A phenylalanine on a strand of the Holliday junction resolvase RuvX, from the Cyanobacteriota/Melainabacteria group, is the landmark of this binding site. The starting antibody Fv gathers several hydrophobic side chains around its ring, while polar and charged residues meet the surrounding surface. All structures and outcomes here are computed, and none has been tested by experiment.

Target sequence: MILAIDPGKDKTGLAVLDEKAAIIDKLVVFARNLPATIQEYTKKHSITEVVIGQSAAGQILAKKLQAESSNIKLSFVSEKNSSLEARQRYWQENKPRGLWKLIPSSLRIPPVPVDDWAAVILGERHLKG

Starting design: VH: QVQLLESGAELARPGASVKLSCKASGYTFTNLEMQWVRQRPGQGLEWIGAILPLVGTTRYSQKFKGKATLTADTSSSTASMQLSSLASEDSAVYYCARFKRAMDYWGQGTSVTVSS VL: DIQMTQSPSSLSASLGGKVTITCKANQDVDKDVAWYQHKPGKGPRLLIYYASRLGSGISSRFSGSGSGRDYSFSISNLEPEDAATYYCLQNRTLTATFGGGTKLEIK

Predicted starting complex, target first:
């Protein structure tokens, strides 16, 4: 399995995907809780690789993880348009109802954070490429 | 069309240093580890170490700490390994390999010969 | 570093046959085992990763299995091109470790 991470300033998306890109778990956490959550997931799941968005926040996280744990193999992936794709993916999985249907898909802002869907997108990009 | 092109054969004297290069194409070089492996004549494969080019972090086999130094130049998509204090046992073929869940693409190998 | 004990060190088999190669780790490697084919003058080739998954473009004649410390790799319906040296690799820890290799000859 892989652990995909969409690092953010306040919130971070996490996703666990298997080698067929099936979603095993996904979650939004506060950035301050991220190290403990990663440690829990890498011990609890058979994580063979951690995939991180290539932003400045992602690079800082990668350096920290390799300094703290040498058993984690890391890769980066492009974050280009990942927020837009995460919004689109949210509405595909949570089809709009009522007046939401009247708003064009490009203007519909999900009512909940979709950082976990952004992490899913990053994991899928890695597994595809 | 992932390709890893390694530098040419090296002949060195004991105690010298050599620098091997591995030029990557066909993927985003910065995002994936480059790993290094060697094979001494008549011996099996030995894992040397890995570098994550975007951040420059490295991992080494205990045997090769102090022997090998891994670097990466992101502007030229080139990974390099410097071998120091060469001895006859360092005569081998050295491979670079891209890591994505496993070492899925490999260079053709660089022969290093250490002779007096 | 984790030790990988690969056996046999060499074997010979007939075209169309089947061979099985084993690797035993000295501690649990949680299926983080890959199998490589190596021919002289060429770079190694990934066959199997995560104990049982086929590499990209690899024939289903190659297979792998195992868990914990014990792993096996098989080639069915042997072809002349299968003459090579085969290696297991554990990648669970910071430092990856190859098995000693198995030289396969095709009669």

Numbering is sequential along each chain and follows no antibody scheme. Binder residues carry the prefix VH or VL, and unprefixed residues belong to the target. The phenylalanine is F76. Each candidate is built on the best design so far, called the incumbent, and compared with it.

The first candidate combines VH L32Y, VH V55F, VH K100G and VL N91E, and is likely a far poorer binder than the starting design. No reliable complex emerges, so only the old contacts can guide us. VH L32 grazes S75 and H126, VH V55 rests against Q59, K63 and F76, VH K100 hydrogen-bonds to the backbone of H126 and G129, and the backbone of VL N91 bonds to K73. Added bulk or the loss of the lysine could be responsible, but the effects cannot be separated.

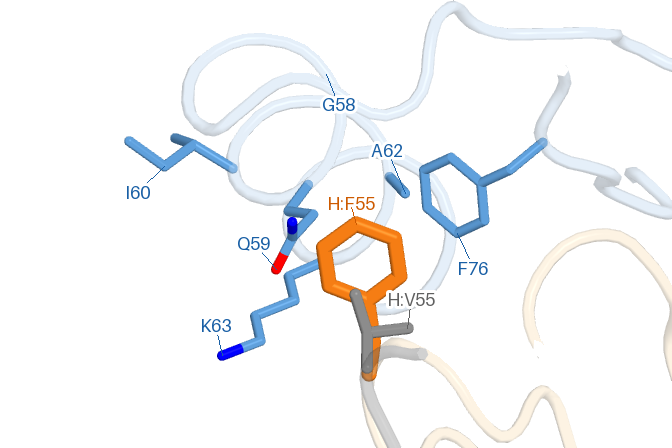
VH V55F laid onto the earlier design's pose near Q59, K63 and F76, with the old side chain gray, the new one orange and target residues blue. Each close-up shows one of several predicted models, with close polar atoms joined by dashes; the text counts only contacts that most of the models share.

VH V55Q, tried alone, is predicted to lower affinity sharply, and its placement on the target is uncertain. The valine, in CDR-H2, fits between F76 and the helix bearing Q59 and K63. Those two residues have polar tips but hydrocarbon stems, so this niche probably suits a compact nonpolar group better than an amide that needs hydrogen-bond partners.

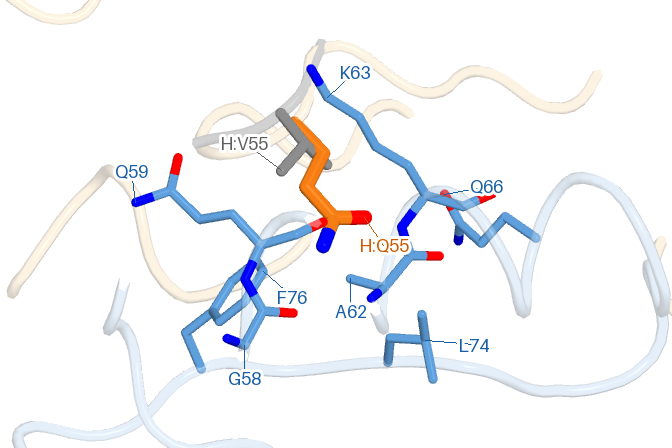
VH V55Q laid onto the earlier design's pose beside Q59, A62, K63 and F76.

With VL R92E, modelled binding deteriorates greatly. The arginine, in CDR-L3, only brushes I47, N71 and K73, yet the glutamate version has no dependable pose. The contacts do not explain this, especially as an acid might seem welcome near K73. A lightly engaged residue is not necessarily free to change.

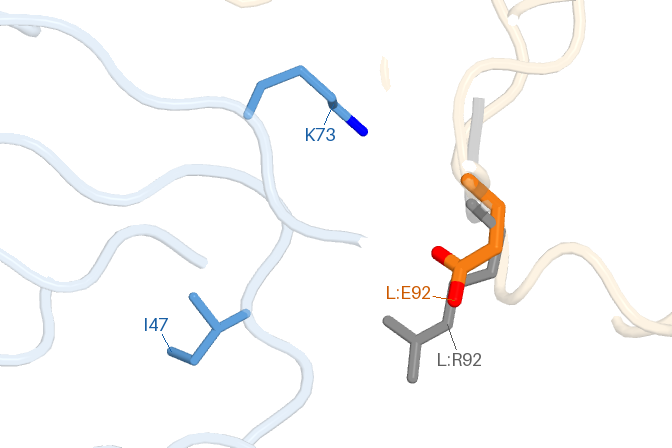
VL R92E with target I47 and K73.

Once VL N91F is made, the predicted interaction is severely undermined, and the Fv finds no settled position. VL N91 bonds to K73 through its backbone, which phenylalanine could in principle also do. The larger side chain may disturb the shape of CDR-L3 that presents this backbone.

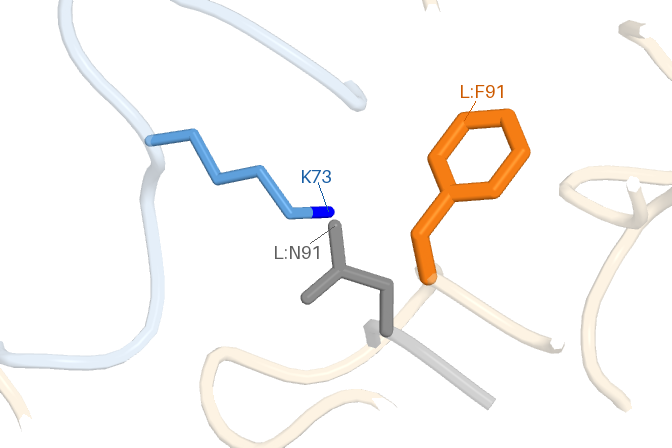
VL N91F with target K73.

For VH L54I, the computed change in binding is a large decrease. Isoleucine touches Q54, Q59 and F76 just as leucine does, but neighbouring VH V55 loses its contact with F76. Branching closer to the backbone may shift CDR-H2 enough to loosen the packing around the ring. Even an isomer can be a costly replacement.

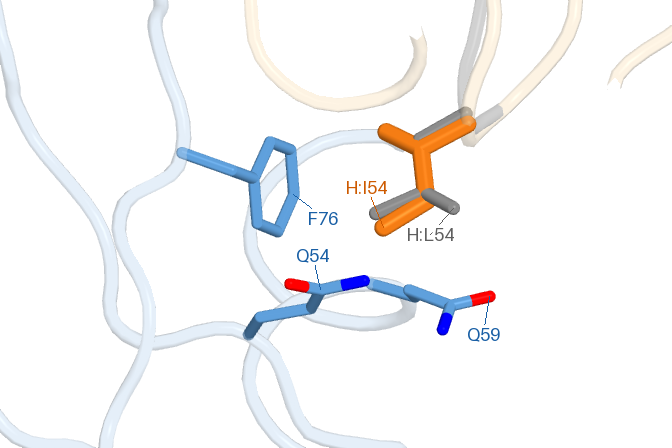
VH L54I with target Q54, Q59 and F76.

VL L94R likely gives a better binder than the incumbent. The backbone hydrogen bond to N71 stays, while side-chain packing moves from S70 to S69. A long side chain with a polar end plausibly suits this serine-rich stretch better than leucine, though so small a change in contacts leaves the reason open. This candidate becomes the incumbent.

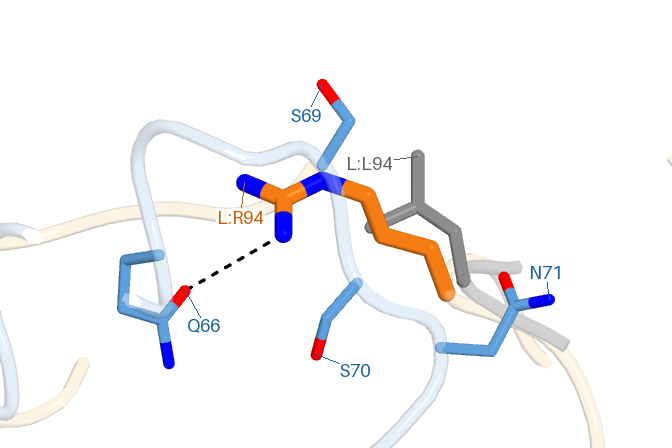
VL L94R with target Q66, S69, S70 and N71.

The next candidate carries VH L52K, VH L54K, VH R59E and VL R94N, and is expected to have much lower affinity. It yields no trustworthy pose. Both leucines lie against F76, with VH L52 also reaching L74, so the lysines put charge on a hydrophobic patch. The arginines that touch K73 and S69 are removed as well, and any of these replacements could contribute.

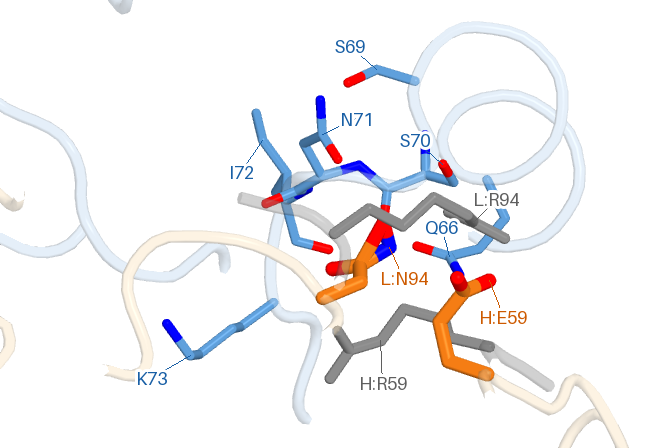
VL R94N and VH R59E with target Q66, S69, S70, N71 and K73.

With VH V55T, VH T57Q, VH F99Y and VH K100Y together, predicted binding falls far below the incumbent's. Again no convincing complex forms. Threonine brings a hydroxyl into the niche by F76, and tyrosine removes the amine with which VH K100 can bond to the backbone of H126 and G129. The packing of VH T57 on Q66 and VH F99 on K73 may also suffer, so no single cause can be named.

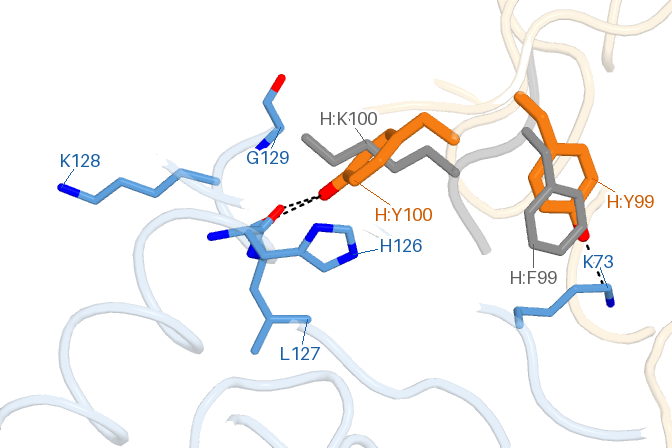
VH K100Y and VH F99Y with target K73, H126, L127 and G129.

After VH V55I, the modelled interaction is about as strong as in the incumbent. Isoleucine keeps Q59, K63 and F76 and extends to A62, while VH T57 regains a hydrogen bond to Q66. The niche apparently accepts an extra carbon when the side chain stays branched and nonpolar. Added contacts bring no clear gain, and the incumbent stays.

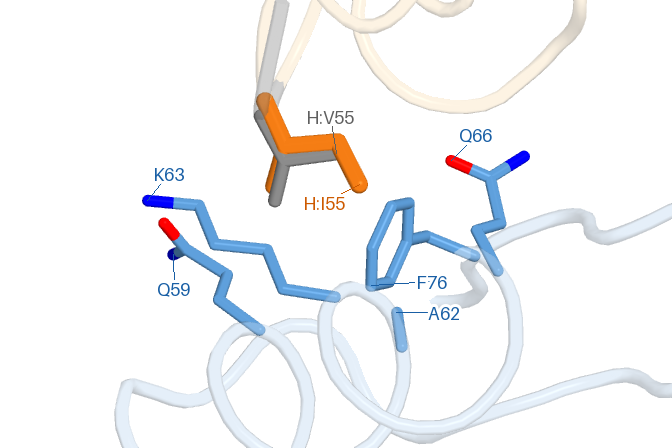
VH V55I with target Q59, A62, K63 and F76.

For VH L32V, VH F99K, VL R92L and VL R94N, the forecast is a steep drop in binding, with no reliable pose. Lysine replaces a ring that rests on K73, which could set like charges side by side. CDR-L3 also loses both arginines, including the one that earlier improved the prediction. VH L32 has little contact to lose, but its share cannot be isolated.

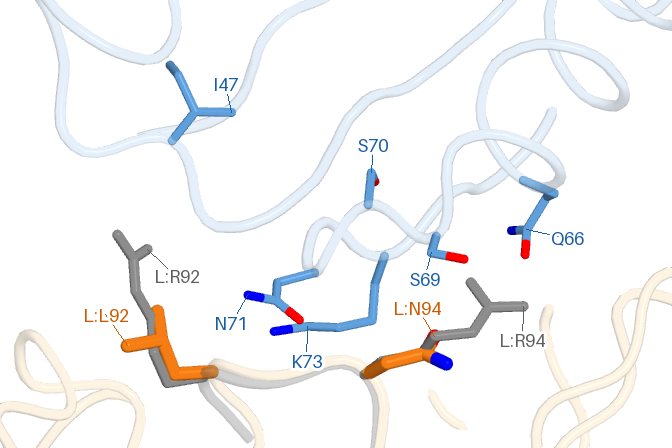
VL R94N and VL R92L laid onto the earlier design's pose near I47, S69, N71 and K73.

Combining VH E33R, VH V55I, VH F99E and VH K100R likely produces a better binder than the incumbent. In CDR-H1, VH E33 scarcely reaches K73 and L74, whereas the arginine forms a salt bridge with E49, lies along K73, and hydrogen-bonds to S75 and the backbone of L74. VH I55 again adds A62. VH R100 keeps a bond to the backbone of H126 and rests on G129, while VH E99 gives up the packing on K73 and has no steady partner.

Elsewhere, VL R94 moves from S69 to S70, and VL Y50 leaves T48. The network around VH R33 is an attractive explanation, but it is not tested alone. All four replacements pass into the new incumbent.

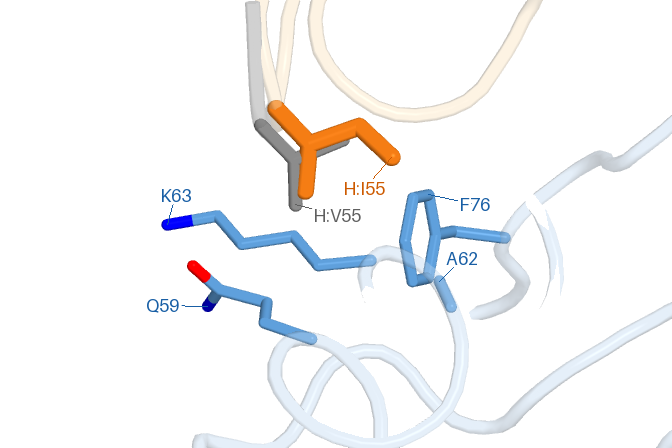
VH V55I with target Q59, A62, K63 and F76.

The set VH R33E, VH I55V, VH R100K and VL R94L is predicted to reduce affinity heavily. It removes the arginines at E49, H126 and the S70 loop, shortens the side chain by A62, and leaves no credible pose. These reversions recreate the starting design except for VH F99E. That glutamate therefore seems poorly tolerated by itself, and may depend on the accompanying replacements, perhaps the positive charge of VH R33.

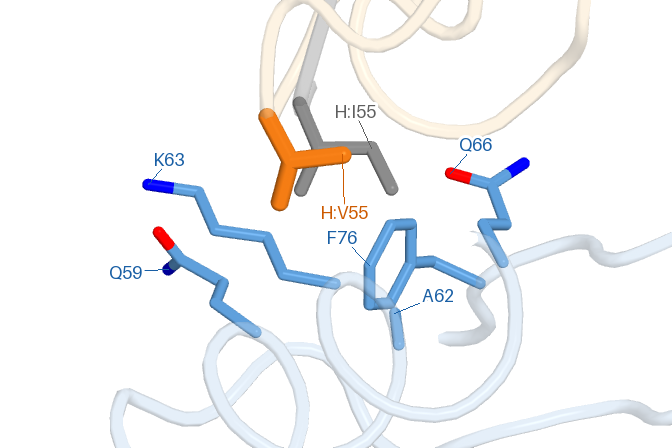
VH I55V with target Q59, A62, K63 and F76.

With VH L52I, VH L54Y, VH R100L and VL Y50F, computed binding worsens markedly. Here a pose survives and even gains contacts: VH I52 reaches Q66, VH Y54 bonds to the backbone of S55, VH T30 and VH R59 bond to Q54 and Q66, and VL R53 pairs with E19. VL F50 lies on T48, whereas the tyrosine lay on E19.

However, VH L100 cannot make the arginine's bond to H126, VH R33 loses its salt bridge with E49, VH I55 leaves F76, and VL D30 loses its bond to S46. These losses appear to outweigh the gains, though no one replacement can be blamed.

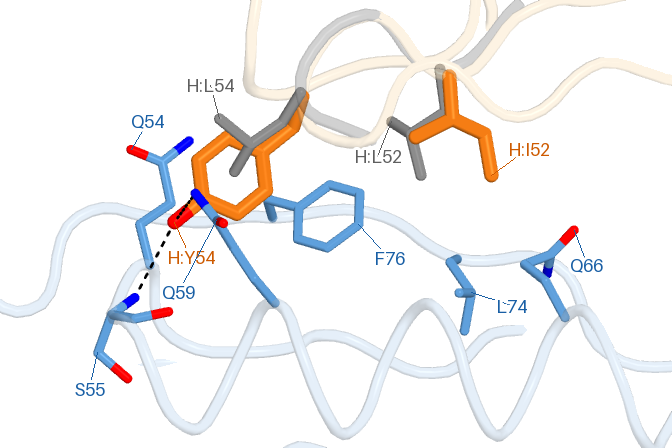
VH L54Y and VH L52I with target Q54, S55, Q59, Q66, L74 and F76.

Once VH R101I is made, the predicted interaction is strengthened. The arginine, in CDR-H3, touches L127 and bonds to the backbone of E19 and L127, while isoleucine simply packs against H126. Across the interface, VH R59 gains a hydrogen bond to N71, and VL R94 trades packing on S70 for Q66 and pairs its backbone with that of N71. The smaller nonpolar residue may let the whole Fv settle more favorably. This replacement is kept.

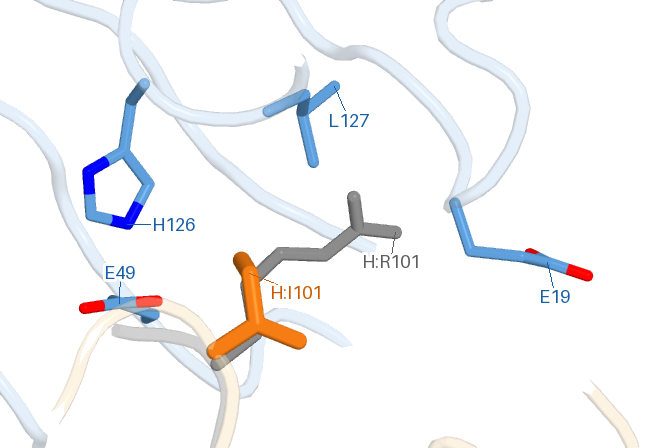
VH R101I with target E19, E49, H126 and L127.

This last incumbent is the best design overall and is predicted to bind far better than the start, with a confidently modelled interface. It carries VH E33R, VH V55I, VH F99E, VH K100R, VH R101I and VL L94R.

Final design: VH: QVQLLESGAELARPGASVKLSCKASGYTFTNLRMQWVRQRPGQGLEWIGAILPLIGTTRYSQKFKGKATLTADTSSSTASMQLSSLASEDSAVYYCARERIAMDYWGQGTSVTVSS VL: DIQMTQSPSSLSASLGGKVTITCKANQDVDKDVAWYQHKPGKGPRLLIYYASRLGSGISSRFSGSGSGRDYSFSISNLEPEDAATYYCLQNRTRTATFGGGTKLEIK

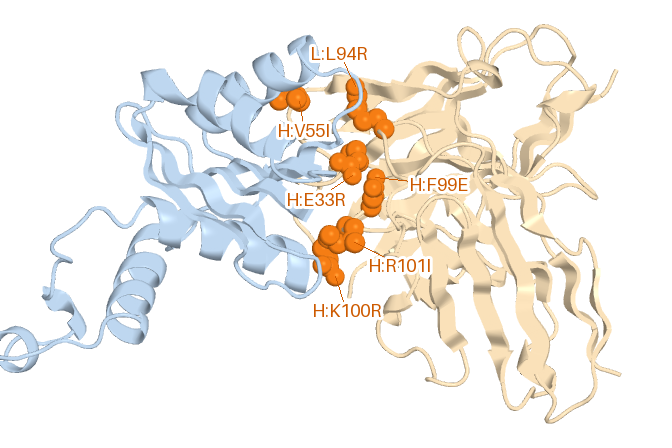
The whole final complex, with the target pale blue, the binder pale orange and side chains that differ from the start shown as orange spheres.

For this target, the predictions favor aliphatic packing around F76 and the adjacent helix: leucine at VH 52 and VH 54, and valine or isoleucine at VH 55. The best model supports this cluster with VH N31 bonded to Q54 and the F76 backbone, and VL D32 paired with K73. Arginine is favored at VL 94, along the S70 loop, and isoleucine at VH 101, against H126. Arginines at VH 33, facing E49, and VH 100, facing the H126 backbone, also look suitable, although their evidence comes from grouped replacements.

The predictions argue against glutamine at VH 55, isoleucine at VH 54, phenylalanine at VL 91, glutamate at VL 92, and glutamate at VH 99 without its accompanying replacements. Above all, they favor keeping the packing on F76 and the polar anchors around it intact over collecting extra contacts elsewhere.